# A minibinder against a Crossiella DUF4259 protein

The target was a DUF4259 domain-containing protein from Crossiella, possibly a single domain of it: MMPLFQETPTPELAAAGLRLSIAPPERTPLWAAHWLTEDLDGTDLRLLAGMSGQDLDEVRAVLPWALAEAGAPEPEPELGAAARVVFTALARACADGLATEEQLLHAVDWICRATGYDEAVLAAPLAQVLAVEGEWTGLGGRDRATLRAEIRAAVTAQLDPPG

The starting binder had 87 residues: MIEILREFVKLFRRNGLEEDANKLEELINELEKENSEEAREILFNLIWKEIQKGYLKIIGDKDKAKEFAKFWYELIKEIEREKKESQ

Folding the sequences together gives this model.
């Protein structure tokens, strides 16, 4: 499971992860219940909180409205916007020592594959680590210290984009 | 888990849902006595449906929905904890 979604995410991160198909929709009733305890509220948020999560059609019918009520700026973000949100969260986790470089490489690879290597996703600065991932797992690549430096440069670029 | 389930009974009674509270309490009492895993799973599913039925009757009130959400979140977290411990 993507580590970003093991605990209740922010509504913005939830919307982004669901758009990229890397977040588990069956857990959104649990997240909705948690958000309600944090003084977020709405009719569809209340409906979602009471669902079992086993009927994904039911969940998906209310999910954009519940996310909007919970405060997601874009309940159904464009693919590139969703990628930026998720990659920024990954970069911050890595910068804070909560995720290793290897975990970050795996997560970026997963996201890029799940989205079919869409150009909007690949445009994100953190997507650069795909090139590093090939050398990280292959024979004859550069040493790990050099690869880690490139990963950290991509993390920095994601967290402080040129404009 | 039984303690959290009984909080829903109290919630329903506080909100005038006496018939729903009585049905839920009866199912919880049966679950507490039942040792068969198959029968416990059936009872739990019935309990789950009864809780959702009562919730839908109070869902229009912000404060009641928030109180429900607190116990619902606690119930799901407890189920996850018990699942881990039984592995």
């Amino acid at each position: 499971m993507m580590p970003l979604f093991q605990e209740t995410p922010t509504p913005e991160l939830a919307a982004a992860g669901l758009r990229l198909s890397i977040a588990p929709p069956e857990r959104t009733p649990l997240w909705a219940a948690h958000w309600l305890t944090e003084d977020l509220d709405g009719t569809d948020l209340r409906l979602l909180a009471g669902m079992s999560g086993q009927d994904l059609d039911e969940v998906r019918a209310v999910l954009p409205w519940a996310l909007a009520e919970a405060g997601a700026p874009e309940p159904e973000p464009e693919l590139g916007a969703a990628a930026r949100v998720v990659f920024t969260a990954l970069a911050r986790a890595c910068a804070d020592g909560l995720a290793t470089e290897e975990q970050l490489l795996h997560a970026v690879d997963w996201i890029c594959r799940a989205t079919g290597y869409d150009e909007a996703v690949l445009a994100a600065p953190l997507a650069q680590v795909l090139a590093v991932e090939g050398e990280w797992t292959g024979l004859g690549g550069r040493d790990r210290a050099t690869l880690r430096a490139e990963i950290r440069a991509a993390v920095t670029a994601q967290l402080d984009p040129p404009g | 888990m039984i303690e959290i389930l009984r909080e829903f009974v109290k919630l329903f009674r506080r909100n005038g849902l006496e018939e729903d509270a009585n049905k839920l309490e009866e199912l919880i009492n049966e679950l507490e006595k039942e040792n068969s895993e198959e029968a416990r799973e059936i009872l739990f599913n019935l309990i789950w449906k009864e809780i959702q039925k009562g919730y839908l009757k109070i869902i229009g009130d912000k404060d009641k929905a928030k109180e429900f959400a607190k116990f619902w979140y606690e119930l799901i977290k407890e189920i996850e904890r018990e699942k881990k411990e039984s592995q």

The site comprised the target's helical residues between Arg27 and Thr37 and between Arg46 and Gly50, plus nearby loops. The binder's helix 3 lay against the target's Arg46, Gly50 and Ser52, the following loop met Arg46 and Leu47, and helix 4 ran from Asp41 to Arg27. All structures and binding effects here were computed, and none was measured. Each round changed the best design so far, called the reference, and was compared with it.

## The loop and helix 4

In round 1, G60D was favored by the calculation and became the reference. The binder's loop residue 60 hydrogen-bonded through its backbone to the target's Arg46 both before and after, so the contacts did not explain the gain. Aspartate may have stiffened the loop or complemented the arginine's charge, though no salt bridge appeared.

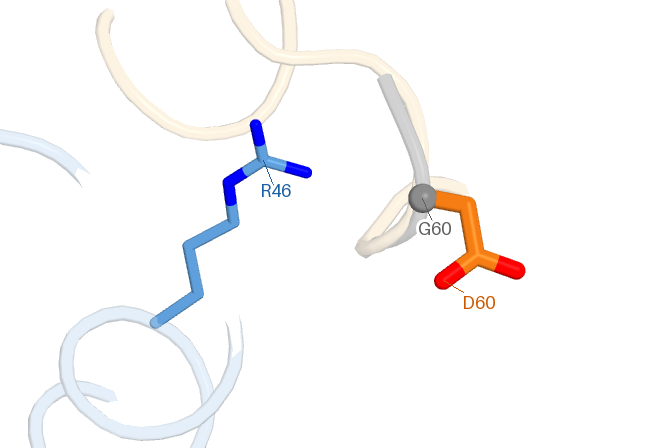
G60D beside the target's Arg46, with the old side chain gray, the new one orange and target residues blue. Dashes in these pictures mark polar contacts in a single prediction; the text follows the consensus of the predictions, so the two can differ.

Round 2, A69R+Y73R, was strongly disfavored. On the binder's helix 4, Ala69 had nestled against the target's Ala33 and Leu36, while Tyr73 lay against Leu30 and hydrogen-bonded to His34. The variant could not be placed reliably on the target. Long, charged side chains probably suited this largely nonpolar patch poorly, but either change could have been responsible.

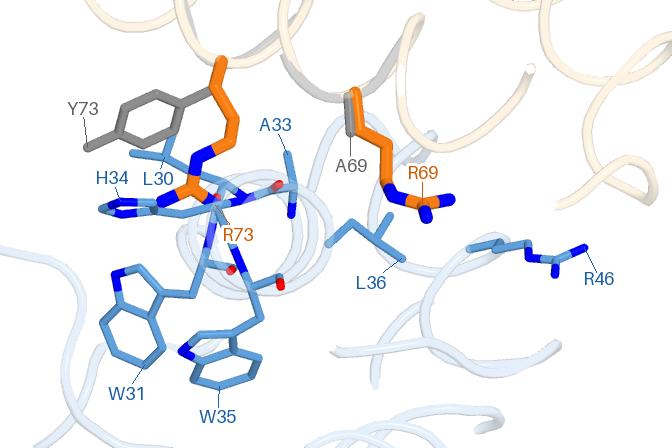
A69R+Y73R laid onto the earlier design's pose, near the target's Leu30, Ala33, His34 and Leu36.

With D60A+A65M in round 3, the modelled interaction got much weaker, and the binder's position became uncertain. Alanine removed the loop's new carboxylate, and methionine added bulk on helix 4 where the binder's Ala65 had touched the target's Arg46. Crowding was plausible, though not tested separately.

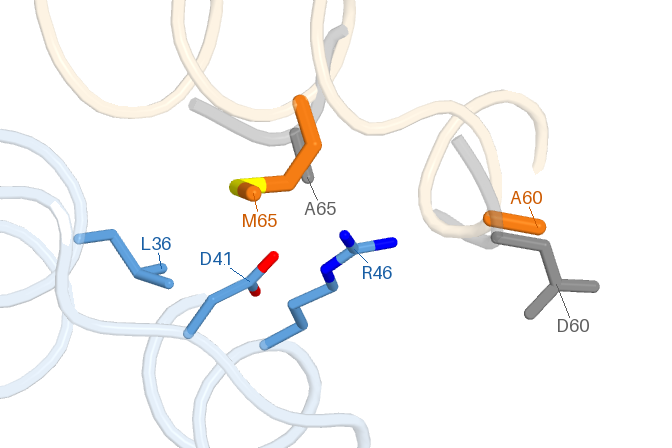
D60A+A65M near the target's Leu36, Asp41 and Arg46.

I59A+A69V, in round 4, was expected to reduce affinity sharply and gave no dependable model of the complex. The binder's loop residue Ile59 had rested against the target's Arg46 and Leu47, also making a backbone hydrogen bond to Arg46. Alanine offered less nonpolar surface there, while branched valine may have been too bulky against the target's Ala33 and Leu36.

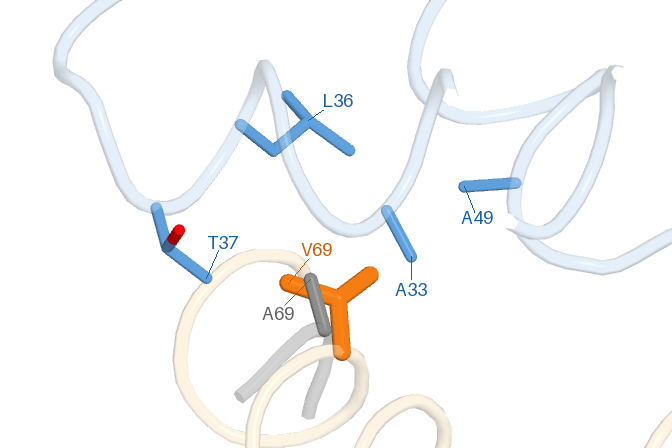
A69V with the target's Ala33, Leu36, Thr37 and Ala49.

Round 5 made the single change E80D, which the calculation strongly disfavored. Residue 80, near the end of the binder's helix 4, kept its salt bridge to the target's Arg27, and a like-charge approach between the binder's Lys77 and that arginine even disappeared. The contacts thus left the loss unexplained, although aspartate is shorter than glutamate and less comfortable in a helix.

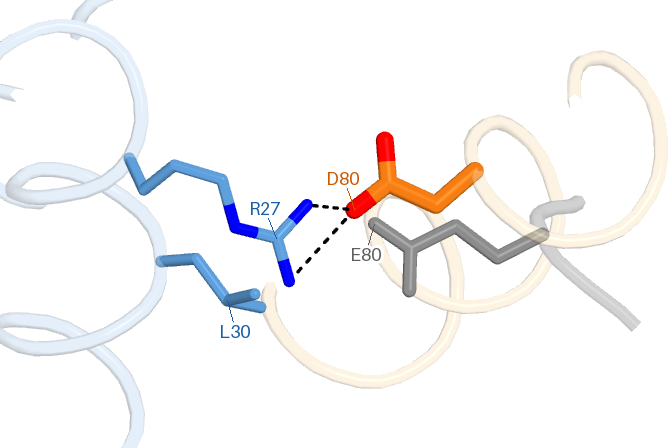
E80D beside the target's Arg27 and Leu30.

In round 6, I59T+K66L greatly weakened the modelled interaction, leaving the docking unresolved. Threonine put a smaller, polar group where the binder's Ile59 had met the target's Leu47. On helix 4, Lys66 had leaned on the target's Thr37 and formed a salt bridge with Asp39, which leucine could not do. Either might have mattered.

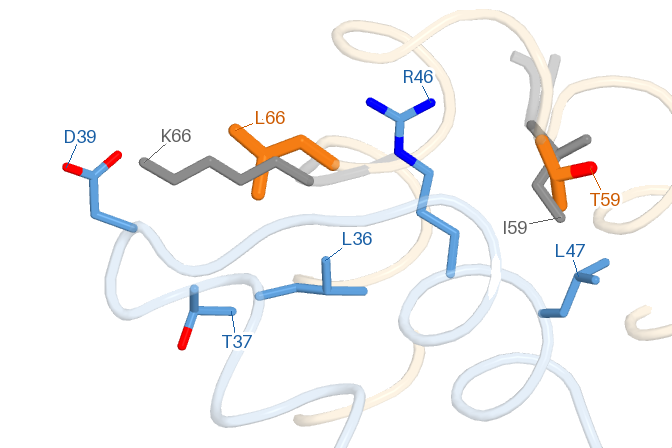
I59T+K66L near the target's Thr37, Asp39, Arg46 and Leu47.

## Helix 3 and the target's Arg46 backbone

K49E+I51A, in round 7, was expected to enhance affinity and became the reference, with Asp60 carried forward. Neither of these binder helix 3 positions contacted the target consistently, before or after. Elsewhere, the binder's Trp48 gained contact with the target's Met51, and its Trp72 lost a hydrogen bond to the target's Ala49 backbone. The benefit was presumably indirect, perhaps a small resettling of the helix, and could not be assigned to either change.

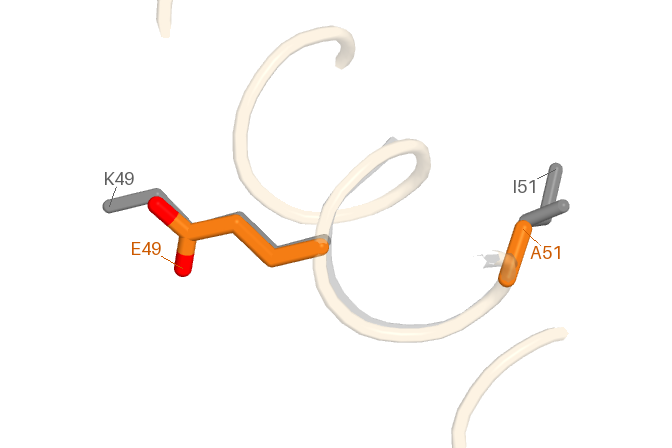
K49E+I51A, with no target residue close enough to be drawn.

Round 8, Y55N+D60G, was heavily disfavored, and no trustworthy binding arrangement emerged. The binder's Tyr55, on helix 3, had lain against the target's Arg46 and Gly50 and hydrogen-bonded to the Arg46 backbone. Asparagine lacked both its ring and its reach. Since the starting design had docked with Gly60, the tyrosine was the likelier cause, although the reversion may have contributed.

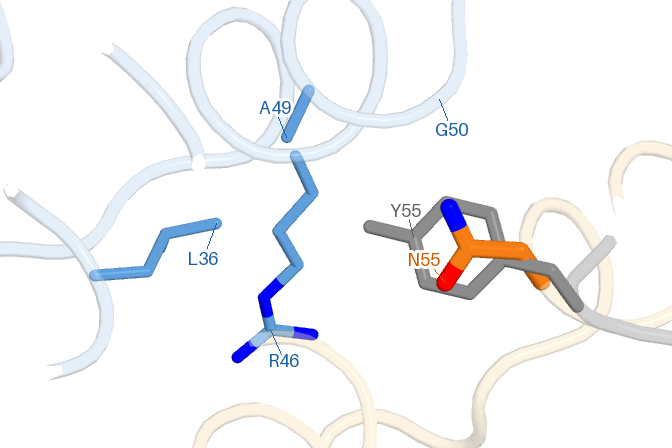
Y55N with the target's Leu36, Arg46, Ala49 and Gly50.

The modelled interaction also got far weaker with Y55F+A69G in round 9. The binder's Phe55 still lay against the target's Arg46 and Gly50 but, having no hydroxyl, lost the hydrogen bond. Its Gly69 only grazed the target's Ala33 and Thr37, where alanine had fitted against Ala33 and Leu36.

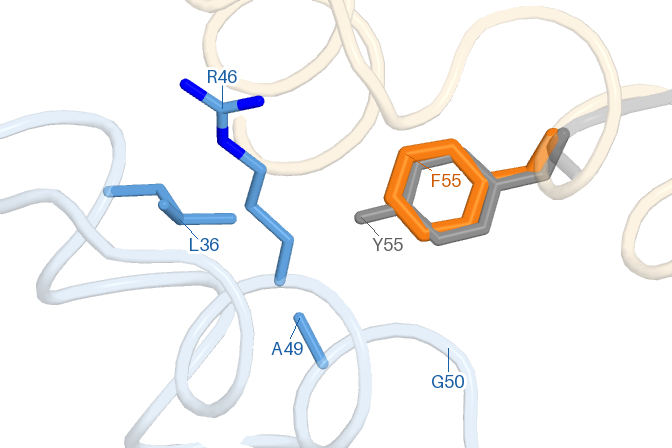
Y55F from round 9, near the target's Arg46 and Gly50.

Round 10 took Y55F alone, and it was expected to reduce affinity greatly. The ring stayed against the target's Gly50 but lost both its packing and its hydrogen bond with Arg46, and the binder's Trp48 left the target's Met51. Removing the hydroxyl was therefore enough for a large predicted loss, suggesting that it anchored the ring to the target's backbone.

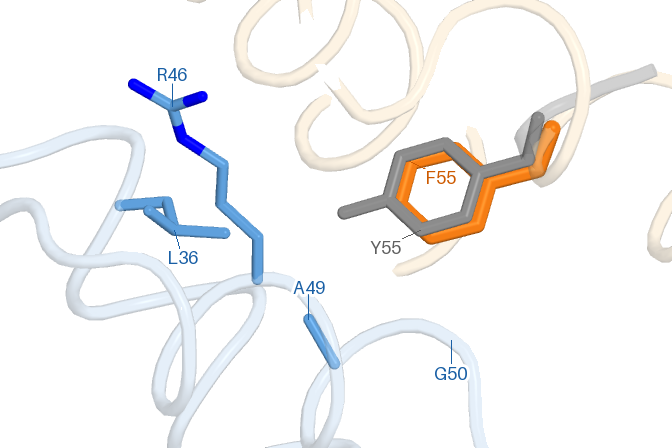
Y55F from round 10, with the target's Leu36, Arg46, Ala49 and Gly50.

In round 11, L17V+Y55F was disfavored, though less severely. Residue 17, in a binder loop, had no lasting contact with the target as either leucine or valine. Phe55 touched the target's Arg46 and Gly50, again without the hydrogen bond. The contacts did not establish why this loss was milder.

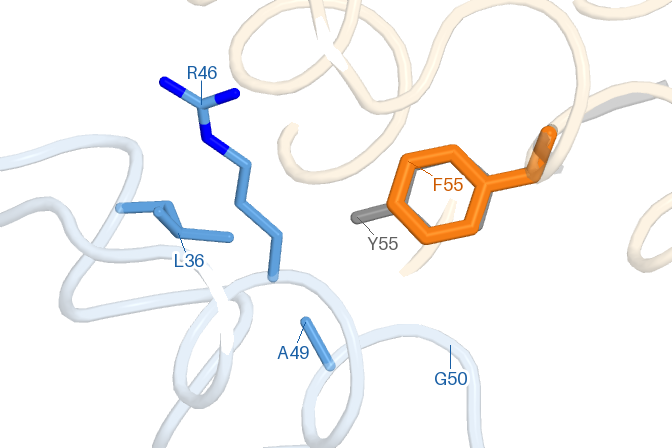
Y55F from round 11, beside the target's Arg46 and Gly50.

## Helix 4 and its charged partners

K66L by itself, in round 12, weakened the modelled interaction. The binder's Leu66 kept contact with the target's Thr37 and added Leu36, but the salt bridge to Asp39 was gone. Extra nonpolar contact apparently did not replace a polar partner for this acidic loop.

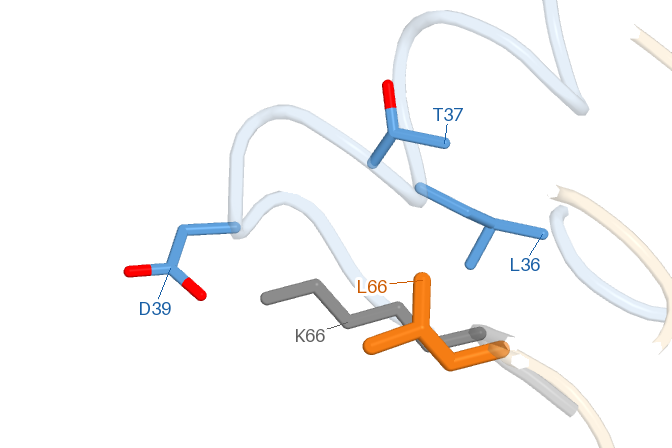
K66L near the target's Leu36, Thr37 and Asp39.

Round 13, E80N, was strongly disfavored by the calculation. Unlike glutamate, the neutral Asn80 held no stable contact with the target, so the bridge to Arg27 was lost, as was one between the binder's Lys77 and the target's Glu7. Taken with E80D, this suggested that glutamate's length mattered, and probably its charge too.

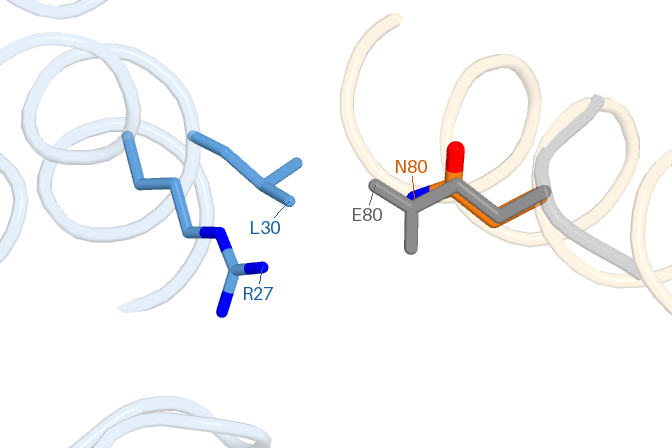
E80N with the target's Arg27 and Leu30.

K66H, in round 14, left predicted affinity about the same, and the reference kept its lysine. The binder's His66 gave up the target's Thr37 and Asp39, but touched Leu36 and Asp41 and hydrogen-bonded to Asp41 and the Leu36 backbone. Those polar contacts seemingly compensated for the salt bridge in a way leucine could not.

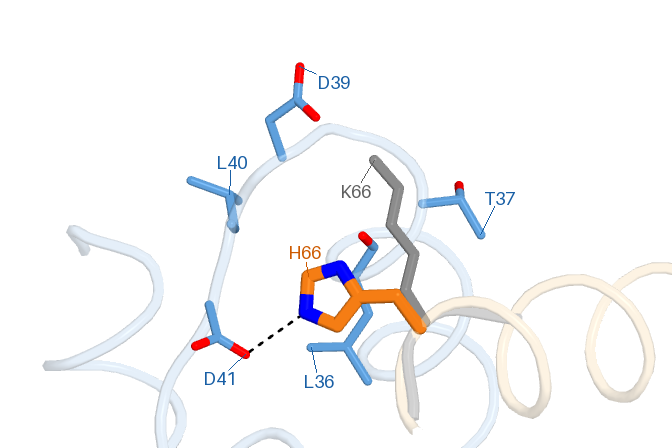
K66H among the target's Leu36, Thr37, Asp39 and Asp41.

For A65E in round 15, the calculation expected a large drop in affinity. Where the binder's Ala65 had touched only the target's Arg46, glutamate also reached Leu36 and brought its negative charge close to Asp41. The binder's Tyr55 lost its packing against Arg46, Asp60 its backbone hydrogen bond, and Trp48 its contact with Met51. New contacts from the binder's Trp72 to Ala49 and Gly50, and Tyr73 to Ala33, did not compensate. Bulk and repulsion probably shifted the binder.

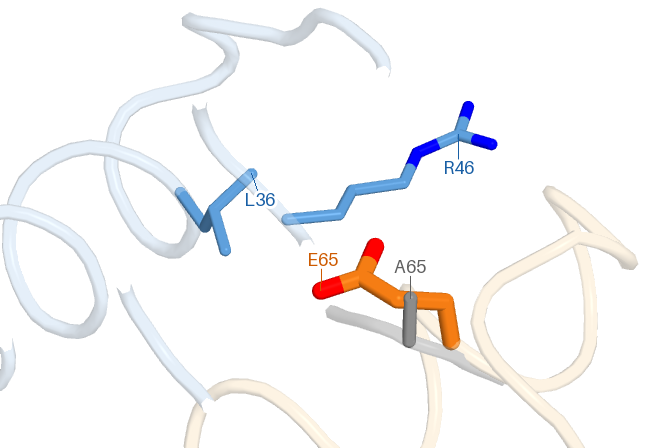
A65E beside the target's Leu36 and Arg46.

## Helices 3 and 4 together

Round 16, Y55M+K70R, made the modelled interaction much weaker and left the binder without a well-defined placement. Methionine offered neither the ring nor the hydroxyl that the binder's Tyr55 had presented to the target's Arg46. Lys70, on helix 4, had only brushed the target's Thr37, and arginine kept its charge, so position 55 was the likelier, but unproven, cause.

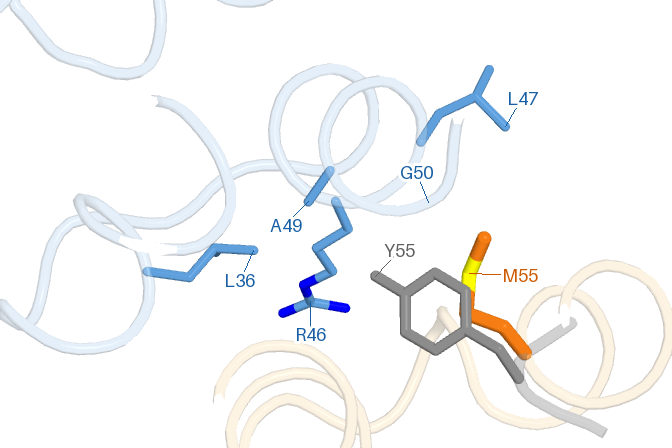
Y55M near the target's Arg46, Leu47, Ala49 and Gly50.

## The final complex

The best design was the round 7 reference, carrying K49E+I51A+G60D. The calculation strongly favored it over the start and modelled its interface confidently.

Its sequence was: MIEILREFVKLFRRNGLEEDANKLEELINELEKENSEEAREILFNLIWEEAQKGYLKIIDDKDKAKEFAKFWYELIKEIEREKKESQ

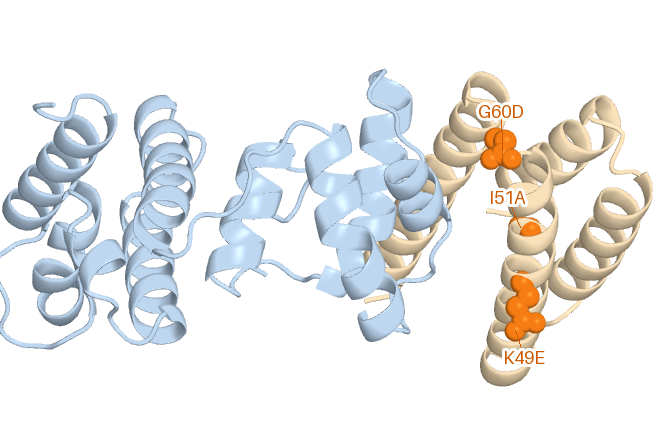
The final complex, target pale blue and binder pale orange, with side chains that differ from the start as orange spheres.

## What the target wants

The predictions favored a binder that surrounded the target's Arg46, with tyrosine at 55 bonding to its backbone, small alanine at 65, and loop residues Ile59 and Asp60 supplying backbone hydrogen bonds. Along helix 4, they favored glutamate at 80 for the target's Arg27, and lysine or histidine at 66 for its acidic loop. Support for the binder's Ile59, Ala69 and Tyr73 on the nonpolar surfaces came only from paired changes, and the contacts of its Trp48, Gln52, Lys62, Ile76 and Lys77 went untested. Glu49 and Ala51 were favored together, away from direct contact.

The calculations argued against losing the hydroxyl at 55, shortening or neutralizing 80, putting leucine at 66, or placing a larger, acidic side chain at 65 near the target's Asp41.